# Minibinder variants against crossover junction endodeoxyribonuclease RusA

The target is crossover junction endodeoxyribonuclease RusA.

Target sequence: MQQFSITIPSKLVISSNRQAHVWLRKKLKDHCAEIIPKLAKTIEPVGKATIHVGVTKRTNNRYDPVNLTDTAKPIVDQLVKAGVLDEDDHRHVFGPWLYHKGIDRQLVDAMRFTVVLTDYTPDTPF

Starting binder sequence: QDFDPNNPDPQEFDLGAGMEVWVYPSKDGKYIIIIVKNPDGTPDVYIFEITPEGQEKAREVIRRAREEEARQ

Backbone model:
């Protein structure tokens, strides 16, 4: 099991329950491309993985973590480009599975995404 | 220790106990990026706007990392 976290300003977070300008998607993609290659130097390449993404928020307001998939996607794309994963298709990635991880009152206008890489087990039972 | 938010090269702070901190501005100049390598090797990344408030949050991240090192 390996993990890392990225704490992102809320204005850079993409949610499927609101419109995101094409410039926001490009901005998030560009920041991930800048950051993830540096992180990947501290991560063992695995080729394929099950990926969970834990969301930490400042407040306990209601939300659907799955609506944040478009924020997680450029992170996974960059793990492929950095050589941690061989591909981002269904044969190499089971996920990303977004879930509510918890609350951190020290977050101000930001959200934390905790990315957890475990063994590739796409037939895992419930 | 303080960092220069306008220096495009990563600024490294070795905190001891296997902890390292890297600080640099984003390429678009709008954010401060902080990478903390924890003693167990796990990286944590923080992105703040390059404003006085964001710079203060960046200093707080570094301050907390130093406090964690002191508890090691």
């Amino acid at each position: 099991m390996q993990q890392f976290s990225i704490t992102i300003p809320s204005k850079l977070v993409i949610s499927s329950n609101r419109q995101a300008h094409v410039w926001l998607r490009k901005k998030l993609k560009d920041h991930c491309a800048e950051i993830i290659p540096k992180l990947a130097k501290t991560i063992e390449p695995v080729g394929k993985a099950t990926i969970h993404v834990g969301v930490t928020k400042r407040t306990n307001n209601r939300y659907d973590p799955v609506n944040l998939t478009d924020t997680a996607k450029p992170i996974v794309d960059q793990l492929v480009k950095a050589g941690v994963l061989d591909e981002d298709d269904h044969r190499h990635v089971f996920g990303p599975w977004l879930y509510h991880k918890g609350i951190d009152r020290q977050l101000v206008d930001a959200m934390r995404f905790t990315v957890v890489l475990t063994d590739y087990t796409p037939d895992t039972p419930f | 220790q303080d960092f220069d938010p306008n220096n495009p090269d990563p600024q490294e702070f070795d905190l001891g106990a296997g902890m390292e901190v890297w600080v640099y501005p984003s390429k678009d100049g709008k954010y401060i990026i902080i990478i903390v390598k924890n003693p167990d090797g796990t990286p944590d990344v923080y992105i703040f706007e390059i404003t006085p408030e964001g710079q203060e949050k960046a200093r707080e991240v570094i301050r907390r990392a130093r406090e964690e090192e002191a508890r090691q």

All structures here are models, and every effect on binding is a computed estimate that no experiment has tested.

## The loop and third strand near target His31

The first variant changes binder Ser26 to Lys and Asp28 to His, and computed binding goes down sharply. In the starting design, both loop residues lightly brush target His31, and Ser26 also grazes target Glu34. The variant cannot be placed reliably on the target, so contacts do not show which change is responsible. The starting design remains the template, the best design so far and the base for the next variant.

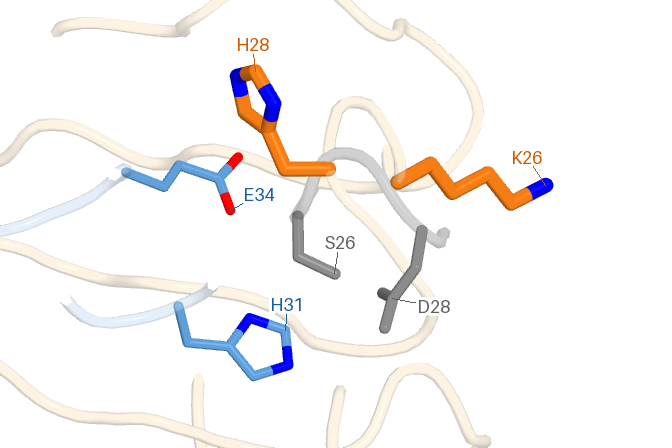
Binder Ser26 to Lys and Asp28 to His are laid onto the template's pose near target His31 and Glu34, with old side chains gray, new ones orange and target residues blue. Dashes in these pictures mark polar contacts in a single prediction; the text goes by what most predictions agree on, which may be fewer bonds.

Changing binder Tyr31 and Ile33 both to Arg, on the third strand, gives a far poorer predicted binder. In the template, Tyr31 rests against target Pro9, Leu12 and His31, and Ile33 against target Ile35. No dependable binding arrangement emerges with the arginines, plausibly because this largely nonpolar patch offers little to compensate a buried charge.

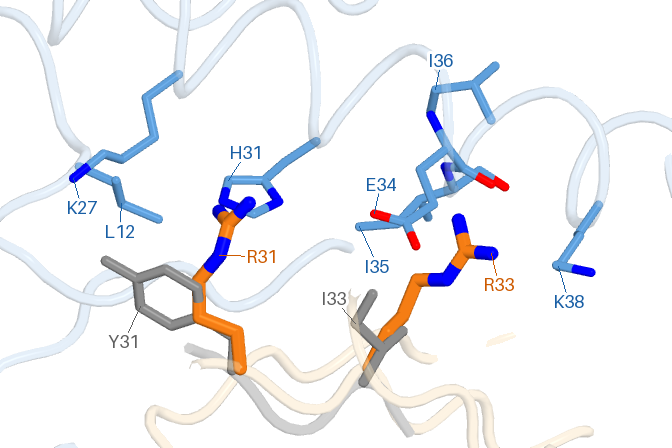
Binder Tyr31 to Arg and Ile33 to Arg are overlaid on the template's pose, with target residues including Leu12, His31 and Ile35.

## The central sheet and its paired edge

With binder Ser26 to Asp and Asp44 to Tyr, predicted binding is much weaker. Asp44 sits on the fourth strand, whose backbone pairs with a target strand, and it hydrogen bonds to target Ser5. A bulky ring may spoil that bond, while an acid at position 26 may repel target Glu34. The modeled complex is too uncertain to settle either idea.

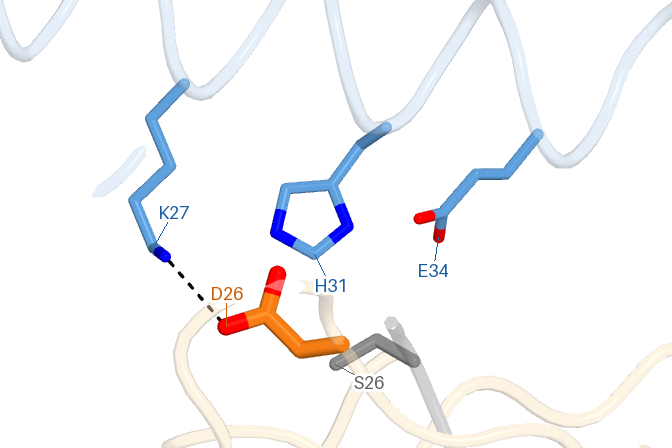
Binder Ser26 to Asp is shown with target Lys27, His31 and Glu34.

The single change of binder Tyr46 to Val is predicted to be harmful. In the template, this fourth-strand tyrosine lies against target Thr7, whereas the variant has no well-defined placement. Valine generally suits a strand, so the likelier problem is that it is too short to cover the same surface.

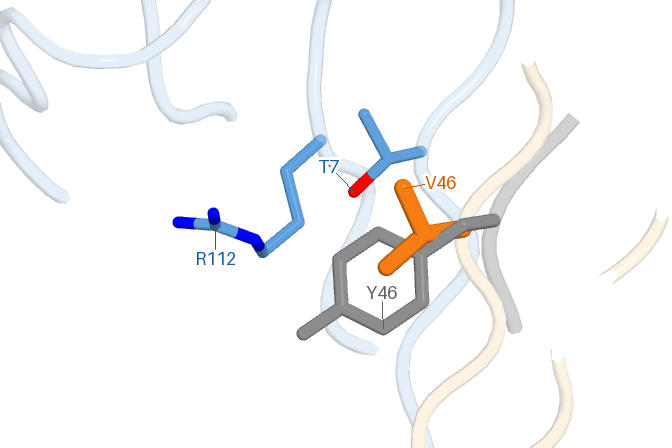
Binder Tyr46 to Val appears beside target Thr7 and Arg112.

Binder Trp22 to Thr, on the second strand, makes computed binding go up by a large margin. Neither side chain keeps a steady contact with the target, and binder Tyr31 loses its packing against target Pro9, so the contacts do not explain the gain. Threonine favors strand geometry and might help the sheet hold its shape. This variant becomes the template.

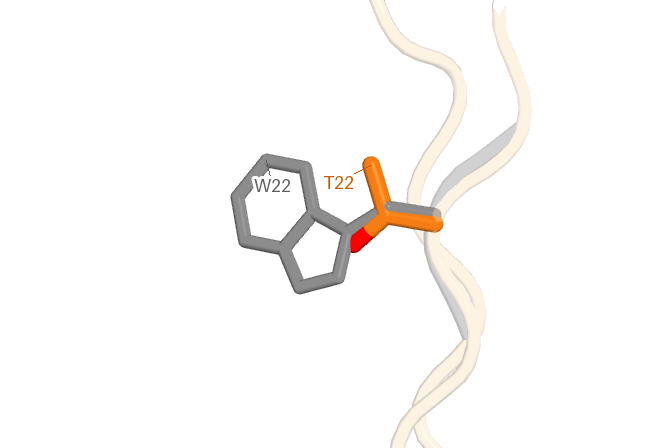
Binder Trp22 to Thr is shown with no target residue near enough to draw.

A variant with binder Ile47 to Arg is predicted to bind far more weakly. Ile47 pairs its backbone with target Thr7 and sets its side chain against target Pro9 and Ile35. With arginine, the binder's position becomes uncertain, which suggests that a long, charged side chain fits poorly in this nonpolar space.

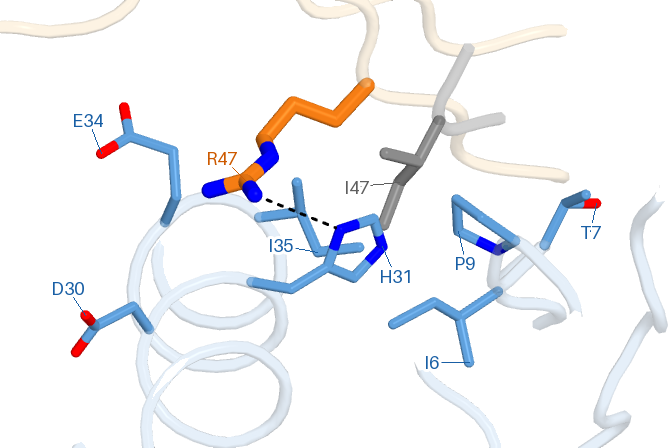
Binder Ile47 to Arg is drawn among target residues including Thr7, Pro9, His31 and Ile35.

## The loop facing target Lys27 and the fourth strand

Changing binder Lys30 to Glu and Pro39 to Ala, both in loops, is predicted to be helpful. Lys30 holds a positive charge close to target Lys27, and Glu30 forms a salt bridge there instead. Binder Asp28 also gains a hydrogen bond to target His31, and binder Tyr31 again meets target Pro9. Position 39 has no lasting target contact before or after, so relief of charge repulsion is a plausible reason, although the two changes are not tested apart. Both enter the template.

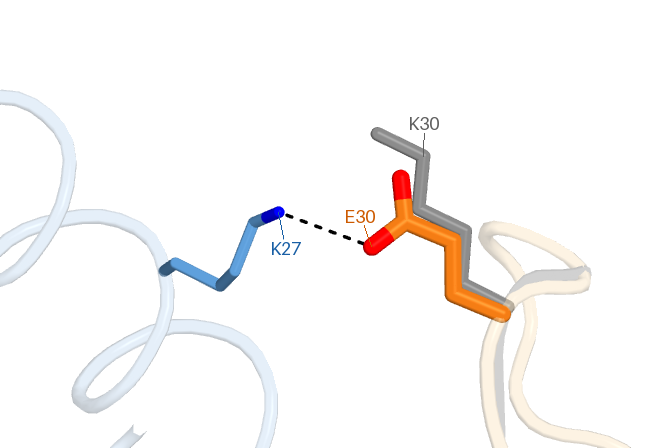
Binder Lys30 to Glu is shown opposite target Lys27.

Binder Asp44 to Pro with Tyr46 to Glu sends computed binding steeply down. The original residues engage target Ser5 and Thr7, and the variant yields no trustworthy complex. Proline lacks a backbone amide hydrogen and may distort the sheet, while glutamate lacks tyrosine's broad packing face. Either could account for the loss.

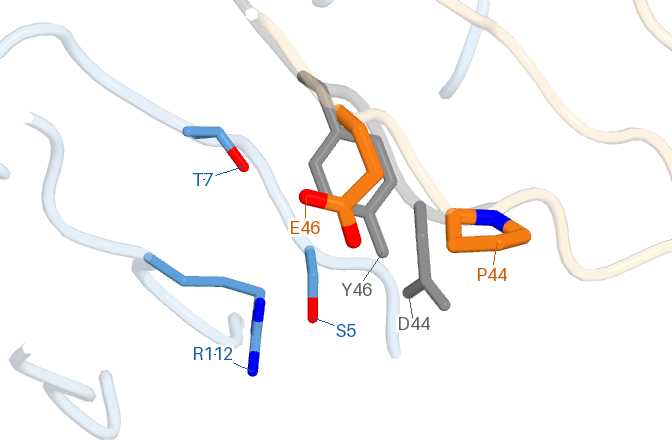
Binder Asp44 to Pro and Tyr46 to Glu appear with target Ser5, Thr7 and Arg112.

Together, binder Glu30 to Tyr and Glu49 to Asp are predicted to be harmless, with no clear gain. The salt bridge to target Lys27 disappears, as does the contact between binder Tyr31 and target Pro9. On the fourth strand, the shorter Asp49 preserves the salt bridge to target Lys11. This suggests that removing lysine from position 30 matters more than supplying an acid. The template keeps both glutamates.

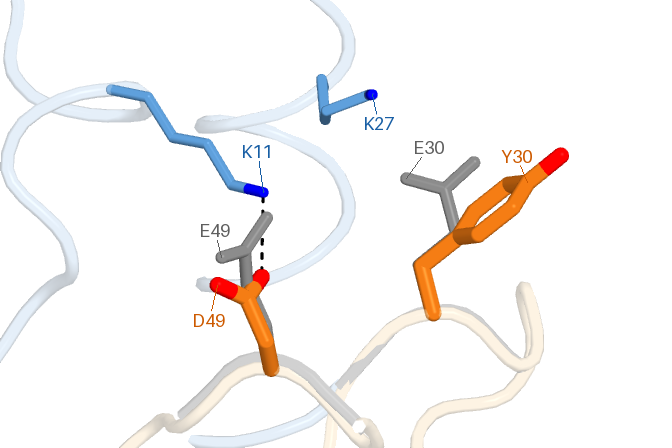
Binder Glu30 to Tyr and Glu49 to Asp are drawn with target Lys27 and Lys11.

Pairing binder Glu30 to Ser with Asp44 to Leu produces a much poorer predicted binder. Ser30 gives up the bridge to target Lys27, and Leu44 only skims target Ser5, with no polar side-chain atom to bond to it. Binder Asp28 loses its bond to target His31, though binder Lys37 comes to rest on target Thr42. Since the previous variant tolerates losing the bridge, position 44 is a reasonable suspect, but serine may contribute.

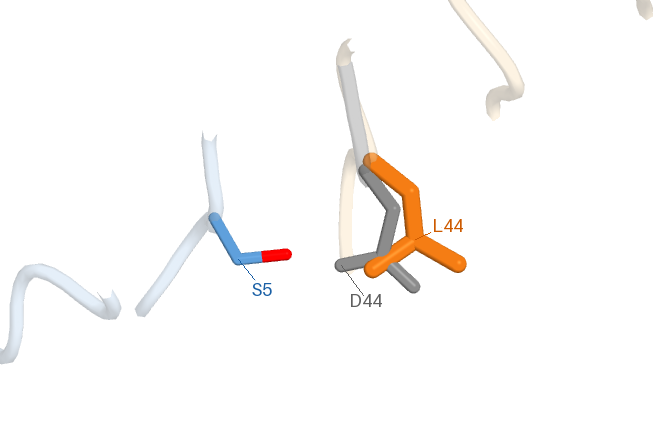
Binder Asp44 to Leu is shown next to target Ser5.

When binder Tyr31 goes to Glu and Ile47 to Tyr, predicted binding is far weaker. Between them, the template residues cover target Pro9, Leu12, His31 and Ile35, and the variant finds no convincing fit. The pair may put a charge on that patch while crowding it with a larger ring at position 47.

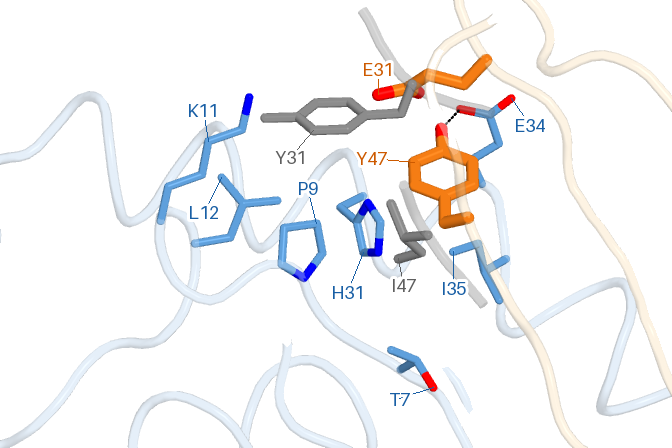
Binder Tyr31 to Glu and Ile47 to Tyr appear among target residues including Pro9, Leu12, His31 and Ile35.

Binder Glu30 to Ser with Glu49 to Trp is predicted to be very harmful. Trp49 lies against target Lys11 but cannot replace its salt bridge. The bridge to target Lys27 and the bond from binder Asp28 to target His31 also vanish. Target Lys11 may prefer an acidic partner, although Ser30 is present in this loss too and could share the blame.

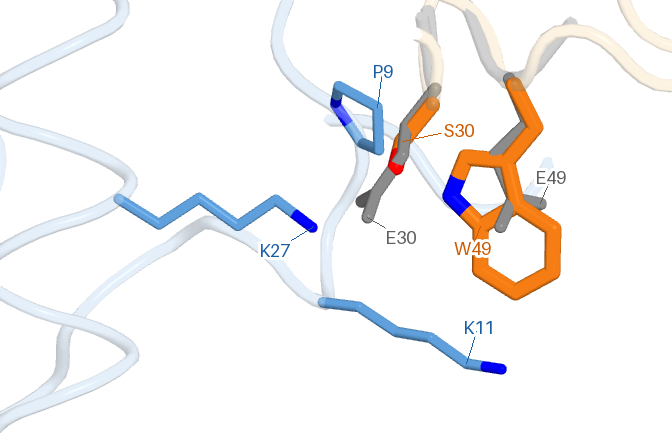
Binder Glu30 to Ser and Glu49 to Trp are shown with target Pro9, Lys11 and Lys27.

Changing binder Ile47 to Ser leaves computed binding about the same. Serine keeps the backbone bond to target Thr7 and trades packing against target Pro9 and Ile35 for contact with Ile8 and His31, including a hydrogen bond to the histidine. Binder Ile33 gains contact with target His31 and Glu34, while binder Asp28 loses its bond to target His31 and binder Val45 leaves target Ile6. Set beside the arginine and tyrosine variants, this suggests that size matters more here than hydrophobicity. The template retains Ile47.

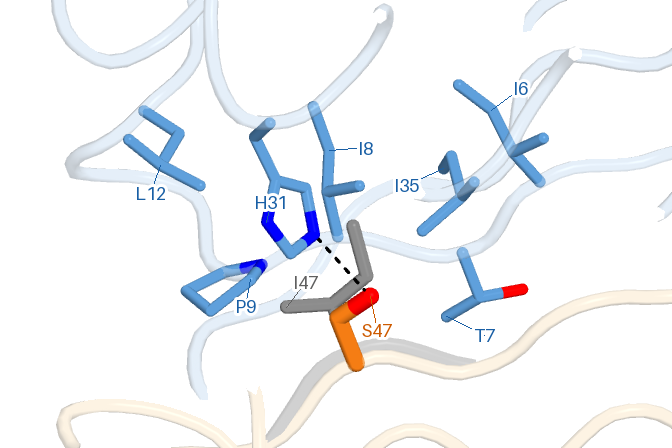
Binder Ile47 to Ser is drawn with target residues including Thr7, Ile8, Pro9, His31 and Ile35.

## The flanks near target Glu34, Gln106 and Lys38

The variant with binder Pro25 to Lys and Ser26 to Arg is predicted to bind more weakly. Position 25, on the second strand, stays in glancing contact with target Glu34. Arg26 forms a salt bridge with that glutamate and a hydrogen bond to target His31, and binder Tyr24 also reaches the glutamate. However, binder Asp28 loses its bond to target His31 and binder Tyr31 leaves target Pro9. Those losses, or the loss of proline's rigidity, may outweigh the new interactions.

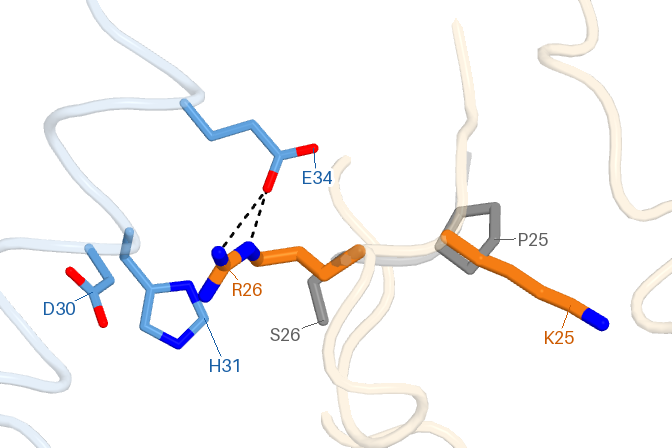
Binder Pro25 to Lys and Ser26 to Arg appear near target Asp30, His31 and Glu34.

With binder Thr51 to Lys and Lys57 to Leu, computed binding goes down greatly. Loop position 51 has no persistent target contact in either form. Lys57, on the binder's helix, touches target Val108 and hydrogen bonds to its backbone, whereas leucine does neither. Binder Arg64 also lets go of target Gln106. The helix may sit less favorably, but the effects of the two changes cannot be separated.

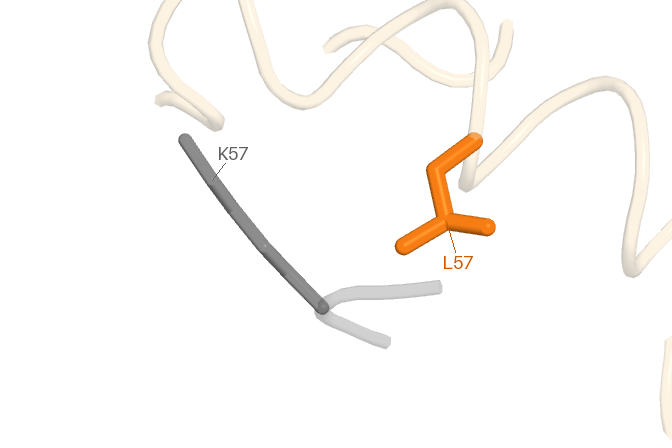
Binder Lys57 to Leu is shown with the old binder laid onto the new pose and no target residue close enough to draw.

Binder Glu30 to Gln with Arg64 to Lys leaves predicted binding essentially unchanged. Gln30 replaces the salt bridge to target Lys27 with a hydrogen bond. On the helix, Lys64 keeps a hydrogen bond to target Gln106 without arginine's packing, and elsewhere binder Tyr24 gains contact with target Glu34. Both replacements seem to preserve enough polar character, and neither is carried forward.

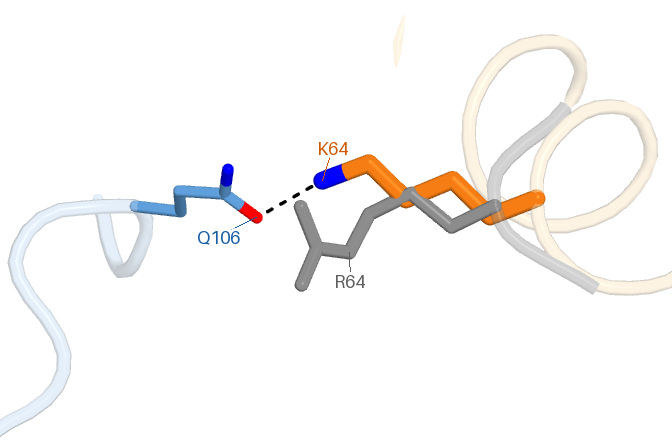
Binder Arg64 to Lys is drawn beside target Gln106.

Changing binder Tyr24 to Phe and Ile34 to Val gives a better predicted binder. On the second strand, either ring lies against target Lys38, so the hydroxyl appears dispensable. Position 34, on the third strand, has no steady target contact with either side chain. Binder Lys37 gains packing against target Thr42, while binder Val45 leaves target Leu39 and binder Lys57 disengages from target Val108. The sheet may settle differently, but the contacts do not clearly explain the gain or assign it to one change. Both changes are kept.

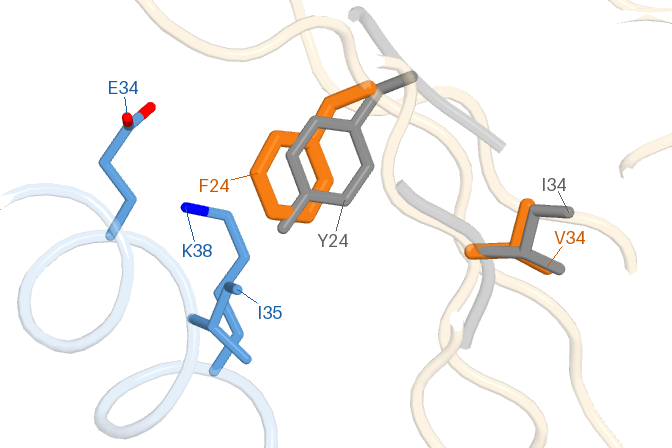
Binder Tyr24 to Phe and Ile34 to Val are shown with target Glu34, Ile35 and Lys38.

## The whole interface

This last variant is the best overall, combining Trp22 to Thr, Tyr24 to Phe, Lys30 to Glu, Ile34 to Val and Pro39 to Ala. It is predicted to bind far more tightly than the starting design, and its interface is modeled with confidence.

Final binder sequence: QDFDPNNPDPQEFDLGAGMEVTVFPSKDGEYIIVIVKNADGTPDVYIFEITPEGQEKAREVIRRAREEEARQ

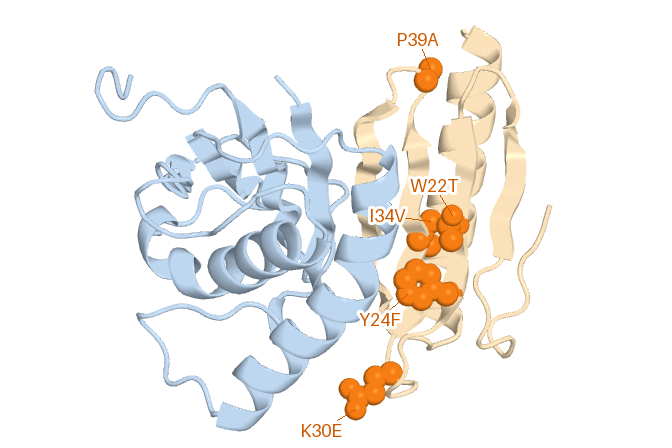
The whole final complex shows the target in pale blue and the binder in pale orange, with side chains that differ from the start as orange spheres.

The predictions favor a binder strand that pairs with target Ser5 and Thr7 through the backbones of Pro43, Val45 and Ile47. Along that strand, they favor a hydrogen-bonding aspartate at 44, tyrosine over valine at 46, and an acid at 49 facing target Lys11, though the evidence at 44 and 49 comes only from paired changes. Position 47 accepts isoleucine or serine, while larger residues there appear best avoided.

Beside the strand, the models favor aromatic or aliphatic side chains, with binder Tyr31 over target Pro9, Leu12 and His31, binder Ile33 on target Ile35, and binder Phe24 and Ile35 along target Lys38. Binder position 30 does well with glutamate, glutamine or tyrosine, none of which puts a positive charge near target Lys27. Away from the contact surface, threonine is strongly favored over tryptophan at 22. The helix contacts with target Gln106 and Val108 are absent from the final model and appear optional.

Charges at binder positions 31 and 33, charged replacements for Ser26, serine at 30, and Lys51 combined with Leu57 all accompany weaker predicted binding. None is tested alone, but the predictions favor leaving them out.